Tuning a minibinder against a Lapidilactobacillus N-acetyltransferase domain

The surface this binder covers is built mainly from two target helices and the loops around them, with hydrophobic side chains set among charged ones. The target is an N-acetyltransferase domain-containing protein from Lapidilactobacillus, and the binder has 86 residues. All structures and binding changes described here are computed, and none has been checked by measurement.

Target sequence: MKINTKRCQIREFRAKDLVPFMAYHNDLDWMKYQGFKGLTLAAYQQALLEANDDLIQGKQLAVVDLDDQKLIGDLYIRQEGDVFHLGYTIAPQFARQGYATEAVIALIDWLAVYQGARVIRAEVALGNLNSERLLIKLGFQYLTTTDQIKSYELHLR

Starting binder sequence: SPLSEAEKRQILINRLEGIVEHHETQIRNYENDDGFADKYDFDLEANEAIVRVGNETLERIERENFSASDVAFALIDLFRDHAGII

This is the structural model for those sequences.
């Protein structure tokens, strides 16, 4: 599976992506609001390269520069029937350049067209205002807060 | 069962229409709630731009007979052109 945007490609992880991925996922200040962090390279390899292709268990996807394949960030998908859970992280050096918006829209459109998605759900740690603003901009509506996690939904039909 | 190109296109047009509707609602909430802008970090100009350009894009989609792929790129460009500078 490959999804192209103007600047990015969304694809499955490759071995060359592991070290760049670990660099920002082990930056604990940057990953303040995220849970997938602080692991060894071997653990990331197992999670990213040896994972099941089944979306029901959850899957990370690489967001890379379309031309030079440099790792920009990652996306997360987990399927629960026709509801899809979505996460994203952009590496700090690519932050605030519109990459999150570009990648997330492309993934949502792919889910709607090719996976029959009816609802996209995203969870945001309490205080993560940047992610919350992005979701609202993209049309997500607040659903509930439980255990300091805000849940947002986007209804596709 | 696979979707036709016309069905894919229509799904994406519906997405664009939904985005425009969402931002129109945000503008109405701003107009009807004196504290809305402060409470929700509201940017009126950004919302108005998305509505204007979104509606212009919907007209172009029909006039220029966009493919499903063209509509998908137009959705991305809508947000890059009006929010992606940051």
């Amino acid at each position: 599976m490959k999804i192209n945007t103007k600047r990015c490609q969304i694809r499955e992880f490759r071995a060359k992506d592991l070290v760049p991925f670990m660099a920002y996922h082990n930056d604990l200040d940057w990953m303040k609001y995220q849970g997938f962090k602080g692991l060894t390279l071997a653990a990331y390899q197992q999670a990213l390269l040896e994972a099941n292709d089944d979306l029901i268990q959850g899957k990370q996807l690489a967001v890379v520069d379309l031309d030079d394949q440099k790792l920009i960030g990652d996306l997360y998908i987990r399927q629960e029937g026709d509801v899809f859970h979505l996460g994203y992280t952009i590496a700090p050096q690519f932050a605030r350049q519109g990459y999150a918006t570009e990648a997330v829209i492309a993934l949502i459109d792919w889910l709607a067209v090719y996976q029959g998605a009816r609802v996209i759900r995203a969870e945001v740690a309490l205080g993560n205002l940047n992610s919350e603003r992005l979701l609202i901009k993209l049309g997500f509506q607040y659903l509930t807060t439980t255990d300091q996690i805000k849940s947002y939904e986007l209804h596709l039909r | 069962s696979p979707l036709s190109e016309a069905e894919k296109r229509q799904i994406l047009i519906n997405r664009l229409e939904g985005i425009v509707e969402h931002h129109e609602t945000q503008i109405r909430n701003y107009e009807n709630d004196d504290g809305f802008a402060d409470k929700y970090d509201f940017d009126l100009e950004a919302n108005e731009a998305i509505v204007r350009v979104g509606n212009e894009t919907l007209e172009r989609i029909e006039r220029e007979n966009f493919s499903a792929s063209d509509v998908a790129f137009a959705l991305i460009d809508l947000f890059r052109d009006h929010a992606g500078i940051i």

The binder's first helix runs from the target's Val113 and Tyr114 toward its Ile136 and Lys137. The fourth helix lies over the target's Thr101 and Ile105 and reaches its Thr5 and Lys6. Each variant is made from, and compared with, the best design so far, called the incumbent. Mutations always name binder residues.

What happens when Phe79, in the fourth helix, is mutated to Val?

Result: The mutation is predicted to be highly advantageous, and this variant becomes the incumbent. Phe79 touches the target's Thr101, Ile105, Lys137 and Leu138, whereas Val keeps only Thr101 and Ile105. Meanwhile the binder's Ile19 gains contact with the target's Leu138, Leu75 with Ile105, and Arg80 with Gly98. The smaller side chain probably lets its neighbours settle against the surface.

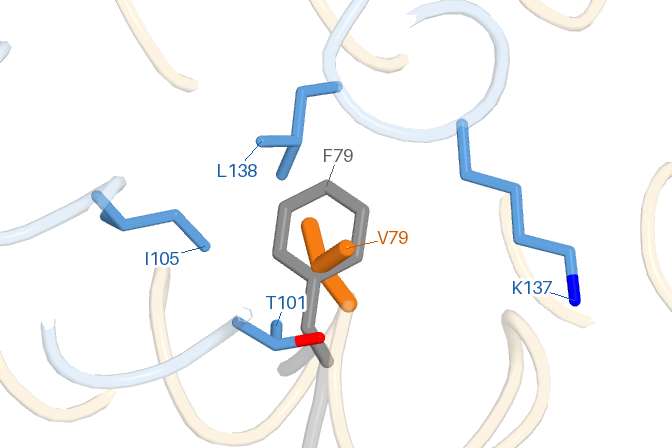
Phe79 to Val beside the target's Thr101, Ile105, Lys137 and Leu138, with the old side chain gray, the new one orange and target residues blue. Only one of the repeated predictions is pictured each time, with dashes for its possible hydrogen bonds; a bond that most other predictions lack is treated as absent in the text.

How does the binder fare with Lys8 to Arg, Ile76 to Asp and Val79 to Phe?

Result: The set is predicted to be highly damaging, and the variant has no reliable placement on the target. In the incumbent, Lys8 hydrogen-bonds to the target's Tyr114, and Ile76 rests against its Thr5, Glu102 and Ile105. Asp would bring a negative charge close to that glutamate, while Phe undoes the earlier gain. The effects cannot be separated.

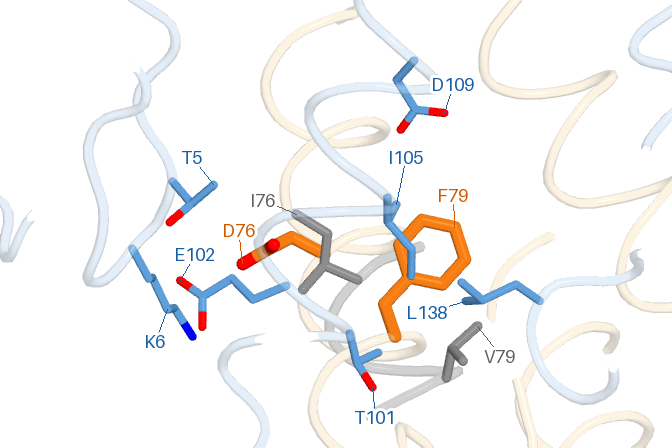
Val79 to Phe and Ile76 to Asp, overlaid on the earlier design's pose near the target's Thr5, Glu102 and Ile105.

What if Val79 to Phe is paired with Asp77 to Gly?

Result: Again the change is predicted to be highly damaging, with no dependable binding arrangement. Gly cannot form Asp77's salt bridge to the target's Lys6, and it tends to loosen helices. The starting design docks with Phe79 present, so losing Asp77 plausibly adds harm of its own.

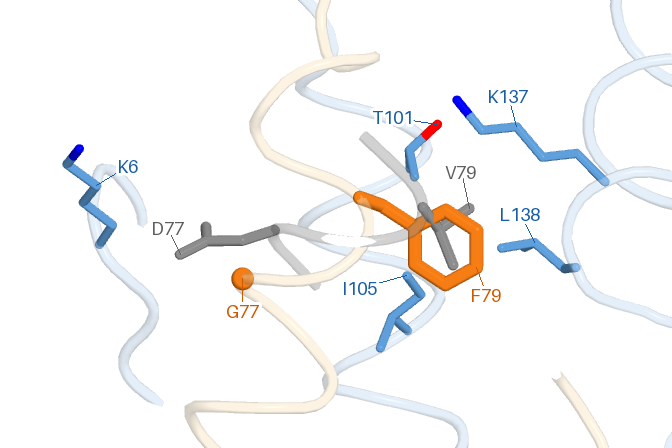
Val79 to Phe and Asp77 to Gly with the target's Lys6, Thr101 and Ile105.

In the first helix, what comes of Lys8 to Arg, Ile19 to Leu and His22 to Tyr?

Result: Together they are predicted to be severely damaging, and the binder's position becomes uncertain. Besides Lys8's bond to the target's Tyr114, the mutations put at risk Ile19's contact with Leu138 and His22's hydrogen bond to the Ile136 backbone. This variant alone cannot show which matters most.

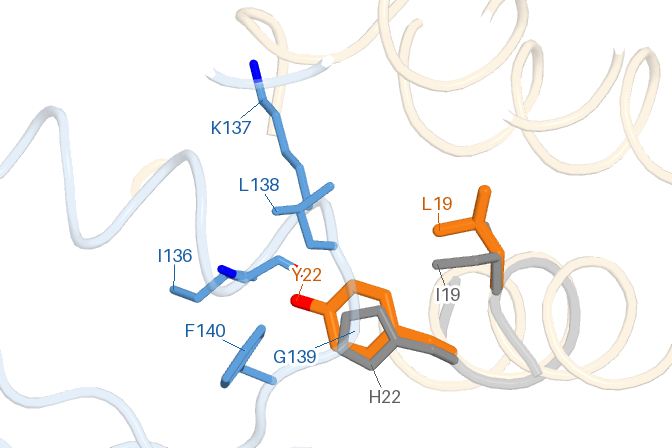
His22 to Tyr and Ile19 to Leu, overlaid on the earlier design's pose near the target's Ile136, Leu138 and Gly139.

What is the effect of Asp41 to Lys, Leu75 to Arg and Ile76 to Arg?

Result: This trio is predicted to be highly damaging and yields no trustworthy complex. Asp41, in a loop, forms a salt bridge with the target's Arg133, which Lys would be expected to repel. Leu75 and Ile76 both cover the target's Ile105, a hydrophobic side chain that offers charged groups no partner.

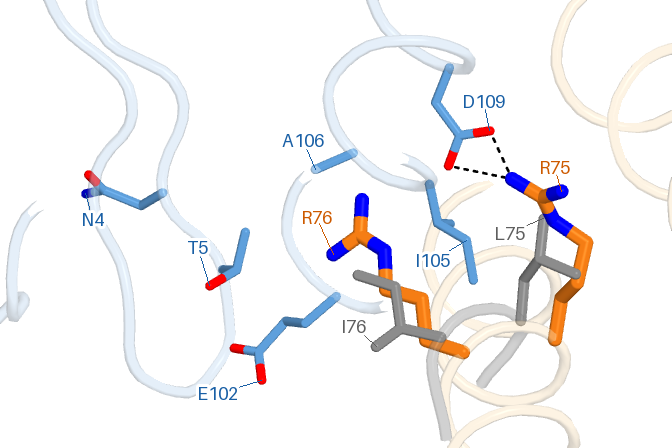
Ile76 to Arg and Leu75 to Arg near the target's Glu102, Ile105 and Asp109.

What about His22 to Thr, Leu75 to Met and Arg80 to Lys?

Result: The combination is predicted to be strongly damaging. Thr22 still touches the target's Gly139 but loses the hydrogen bond to the Ile136 backbone. Met75 stays on the target's Ile105, and Lys80 keeps the salt bridge to Glu102 while shifting from Gly98 to Thr101. The missing hydrogen bond is a likely contributor, though it is not isolated.

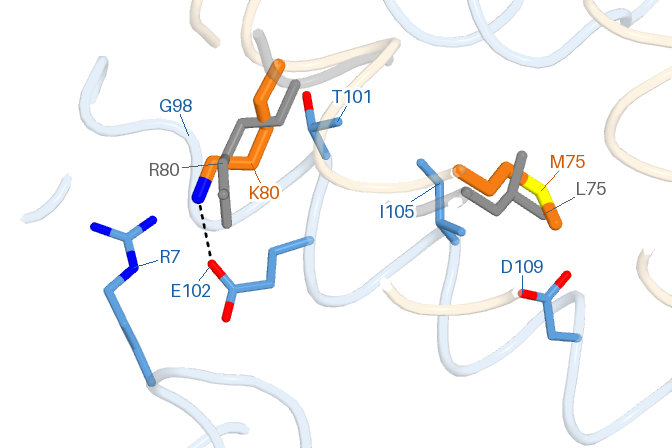
Arg80 to Lys and Leu75 to Met with the target's Gly98, Thr101, Glu102 and Ile105.

How does Thr25 to Glu, in the first helix, perform?

Result: It is predicted to be damaging. Thr25 has no lasting contact with the target, whereas Glu hydrogen-bonds to the target's Gln141. The contacts do not explain the setback, but they show that an added hydrogen bond need not improve a design.

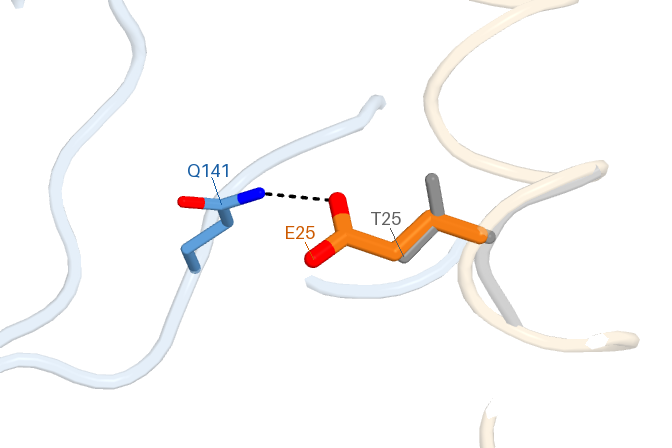
Thr25 to Glu beside the target's Gln141.

What follows from Ile11 to Gln, Leu12 to Phe and Ile76 to Met?

Result: The three are predicted to be highly damaging, leaving the docking unresolved. Ile11 and Leu12 normally enclose the target's Val113, also touching Ala112 and Asp109 respectively. Gln makes that patch more polar and Phe makes it bulkier, while Met replaces a branched side chain over the target's Ile105 with a flexible one. Any of these could spoil the fit.

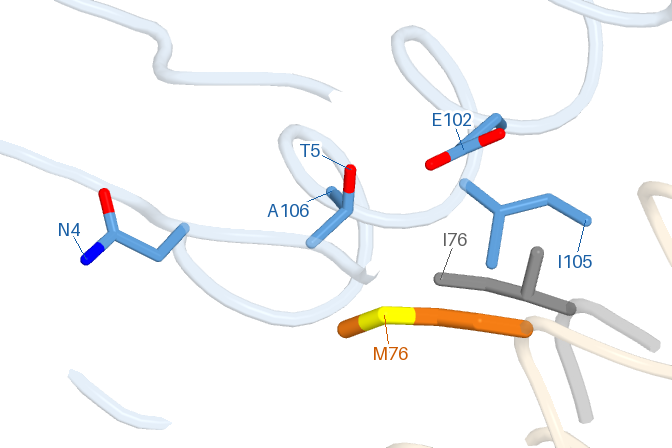
Ile76 to Met, overlaid on the earlier design's pose near the target's Thr5, Glu102 and Ile105.

What does His22 to Tyr do on its own?

Result: This single mutation is predicted to be highly damaging, and the binder again lacks a credible placement. His22 lies against the target's Gly139 and bonds to the Ile136 backbone. Tyr is probably too long, and Thr too short, to reproduce that geometry. Tyr22 could by itself account for the outcome of the earlier triple variant containing it.

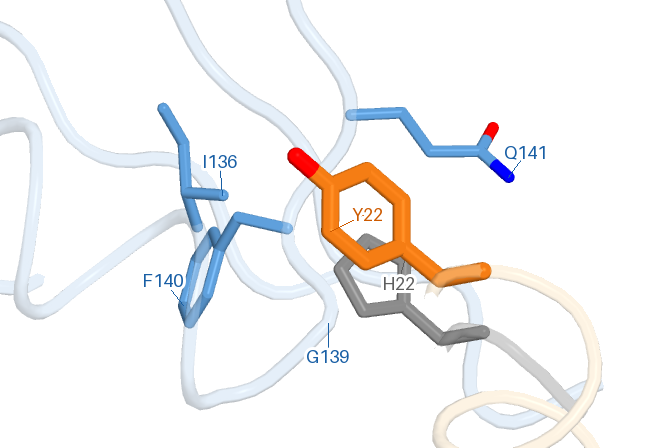
His22 to Tyr near the target's Ile136, Gly139, Phe140 and Gln141.

How do Phe73 to Thr, in the fourth helix, and Ile85 to Asn, in the tail, work together?

Result: The pair is predicted to be advantageous, giving a new incumbent that also retains Val79. Thr73 gives up Phe's contact with the target's Thr5. Ile85 lies against the target's Arg96 and Gln97, whereas Asn only grazes Gly98. Polar side chains may suit these edge positions, but the contacts do not explain the gain, and neither mutation can claim it alone.

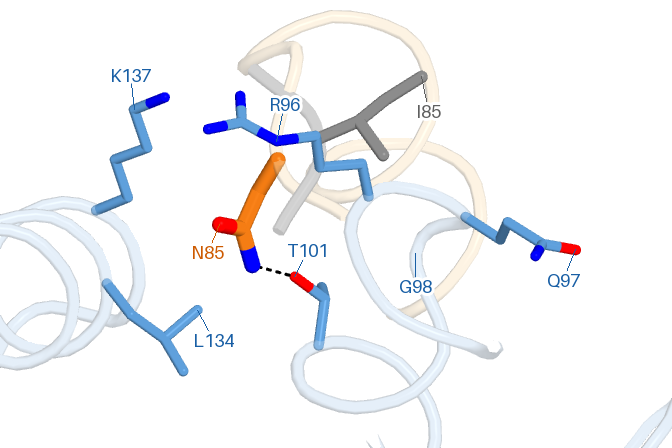
Ile85 to Asn near the target's Arg96, Gln97 and Gly98.

What happens with Leu75 to Val?

Result: The mutation is predicted to be highly damaging. Leu75 sits firmly against the target's Ile105, while Val only brushes Ile105 and Asp109. The binder's Ile19 also loses the target's Leu138, although Ile76 picks up Ala106 and Ile86 picks up Leu134. Val seems too short here, and it is less favourable in helices than Leu.

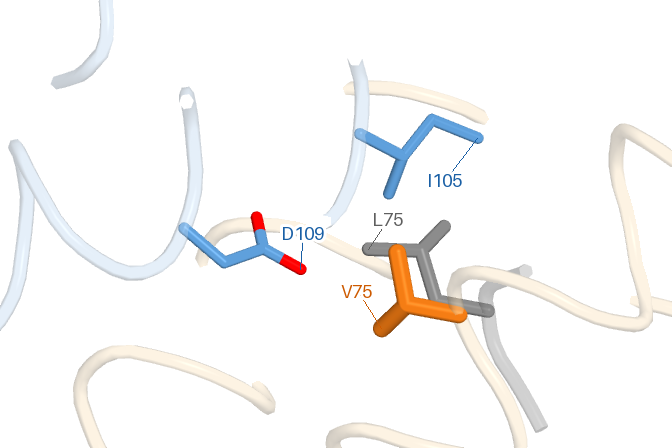
Leu75 to Val with the target's Ile105 and Asp109.

Near the binder's N-terminus, what do Leu3 to Val and Leu12 to Met do?

Result: They are predicted to be tolerated, with about the same outcome as the incumbent, which stays. Val3 preserves the contact with the target's Val113. Met12 loses Val113 but keeps Asp109. This end appears to accept modest hydrophobic exchanges.

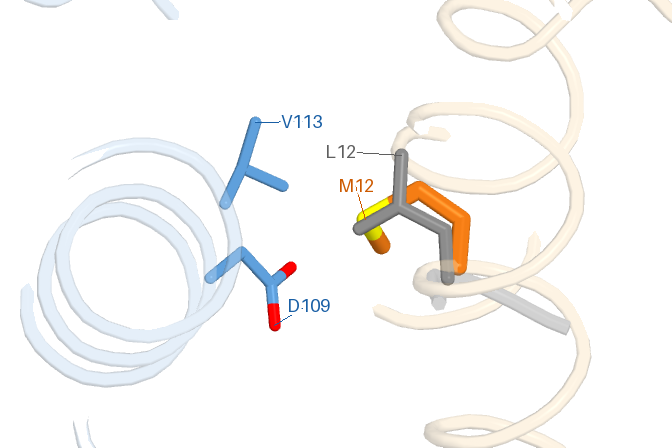
Leu12 to Met with the target's Asp109 and Val113.

And Asn85 to Leu?

Result: The mutation is predicted to be tolerated, making no real difference, so Asn stays. Leu extends the slight contact with the target's Gly98 into packing against Arg96, Gln97 and Gly98. The backbone of the binder's Ile86 also hydrogen-bonds to that of the target's Gly98, Tyr99 and Ala100. These extra contacts bring no net gain, and position 85 evidently need not be polar.

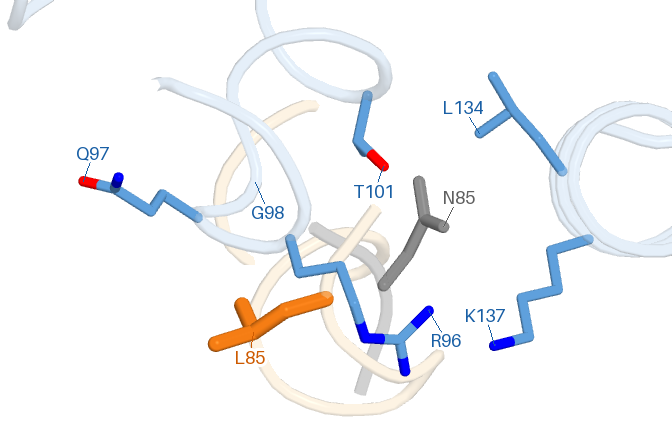
Asn85 to Leu near the target's Arg96, Gln97 and Gly98.

What if Ile13 to Val and Tyr30 to Asn accompany Leu75 to Val?

Result: This variant is predicted to be damaging, though less so than Val75 alone. Positions 13 and 30, in the first helix, make no persistent target contact before or after. Val75 again only skims the target's Ile105, and the binder's Ile19 again loses Leu138. The contacts leave the milder penalty unexplained.

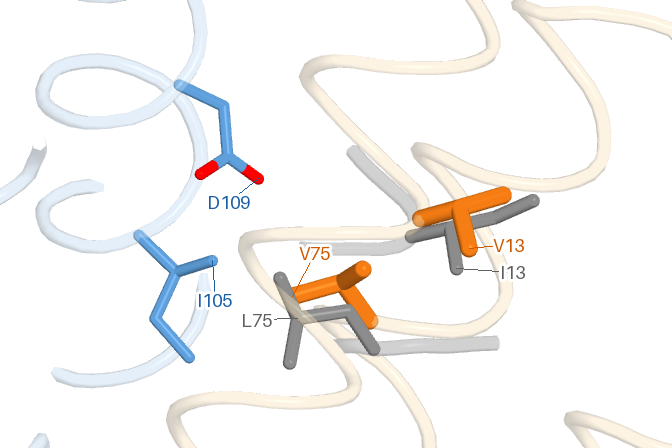
Leu75 to Val and Ile13 to Val, shown with the target's Ile105 and Asp109.

How does the binder respond to His23 to Trp and Asp77 to Ala?

Result: The pair is predicted to be highly damaging. Trp23, like His, lies against the target's Lys137 and hydrogen-bonds to its backbone. Ala77 drops the salt bridge to the target's Lys6. That loss is the more visible suspect, although Trp's bulk may also cost something.

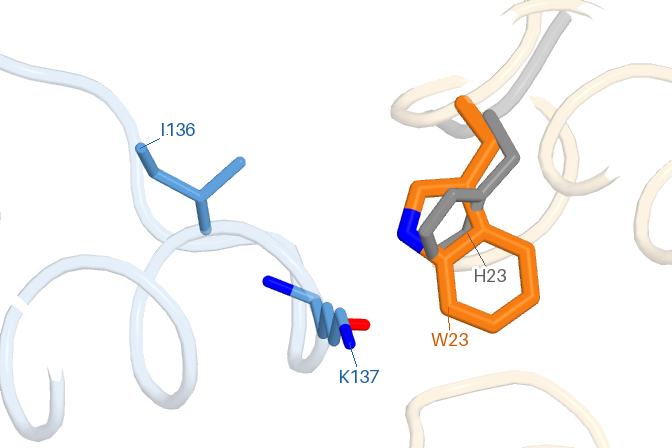
His23 to Trp beside the target's Ile136 and Lys137.

What comes of Asp77 to Leu with Ile86 to Leu?

Result: These mutations are predicted to be strongly damaging. At the binder's C-terminus, Leu86 trades a glancing contact with the target's Arg96 for a backbone hydrogen bond to Gly98. Leu77 makes no stable target contact, so the bridge to Lys6 is again missing.

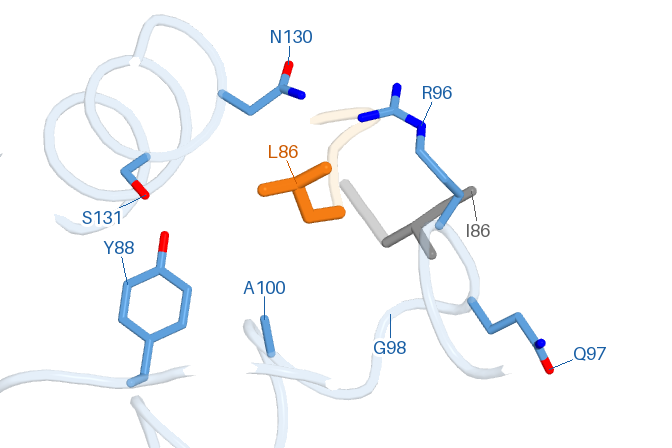
Ile86 to Leu near the target's Arg96, Gln97 and Gly98.

What about Leu3 to Phe, Asp77 to Ser and Ile86 to Val?

Result: The set is predicted to be highly damaging. Phe3 stays on the target's Val113 and Val86 reaches Leu134, but the binder's Ile11 loses Ala112. Ser77, though polar, does not engage the target's Lys6. Variants with Gly, Ala, Leu and Ser at 77 all fare badly, which suggests that the charge matters, although each carries other mutations.

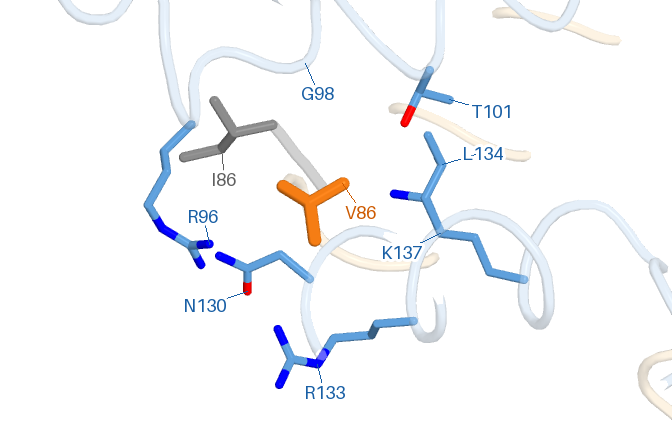
Ile86 to Val near the target's Arg96 and Leu134.

What is the effect of Gly18 to Glu, Ile19 to Met and Thr25 to Glu, all in the first helix?

Result: The combination is predicted to be advantageous and becomes the incumbent. Gly18 has no regular target contact, whereas Glu lies against the target's C-terminal Arg157, forming a salt bridge and a hydrogen bond to its backbone. The binder's Glu17 also gains a bridge to Arg157. Met19 keeps the contact with the target's Leu138, and Glu25 again bonds to Gln141. Since Glu25 alone is predicted to be damaging in an earlier incumbent, the gain more plausibly comes from Glu18, which should also steady the helix, or from Met19.

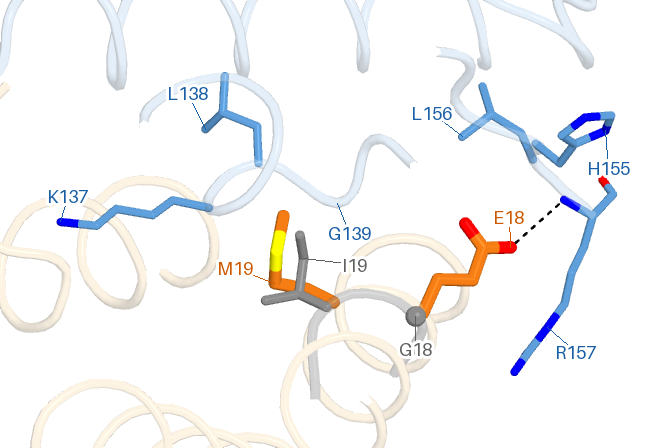
Ile19 to Met and Gly18 to Glu with the target's Leu138 and Arg157.

This variant is the best design overall. It carries Gly18 to Glu, Ile19 to Met, Thr25 to Glu, Phe73 to Thr, Phe79 to Val and Ile85 to Asn. It is predicted to be a large improvement on the start, and its interface is modelled with confidence.

Final binder sequence: SPLSEAEKRQILINRLEEMVEHHEEQIRNYENDDGFADKYDFDLEANEAIVRVGNETLERIERENFSASDVATALIDLVRDHAGNI

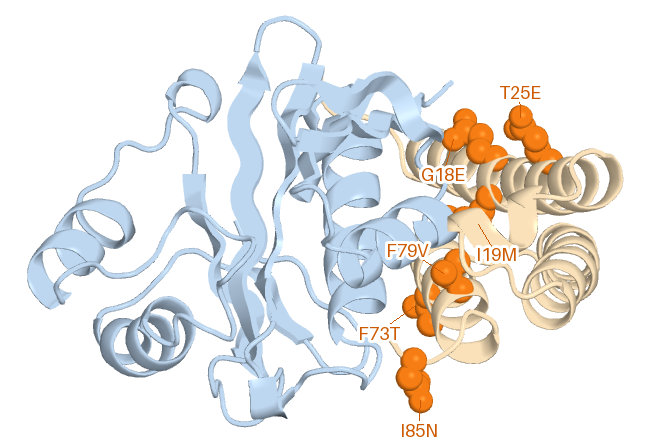
The whole final complex, with the target pale blue, the binder pale orange and the side chains that differ from the start as orange spheres.

For this target, the predictions favor a hydrophobic centre with carefully sized side chains. The target's Thr101 and Ile105 are best served by a small Val at binder position 79, alongside the longer Leu75 and Ile76. The binder's Ile19 or Met19 covers the target's Leu138, while Leu3, Ile11 and Leu12 gather around its Val113. His22 is favored for its bond to the target's Ile136 backbone, and the best design keeps His23 against Lys137.

Around that centre, the predictions favor complementary charges. The binder's Asp77 meets the target's Lys6, Asp41 meets Arg133, Arg15 meets Asp109 and Arg80 meets Glu102, while Glu17, Glu18 and Glu21 cluster at Arg157. None of these pairings is tested in isolation.

The clearest things to avoid, according to the predictions, are Phe at 79, Val at 75 and Tyr at 22. Evidence from combined mutations also argues against neutralizing Asp77 or placing charges at 75 and 76. Extra contacts at the edge, such as those made from positions 25 and 85, do not by themselves improve predicted binding.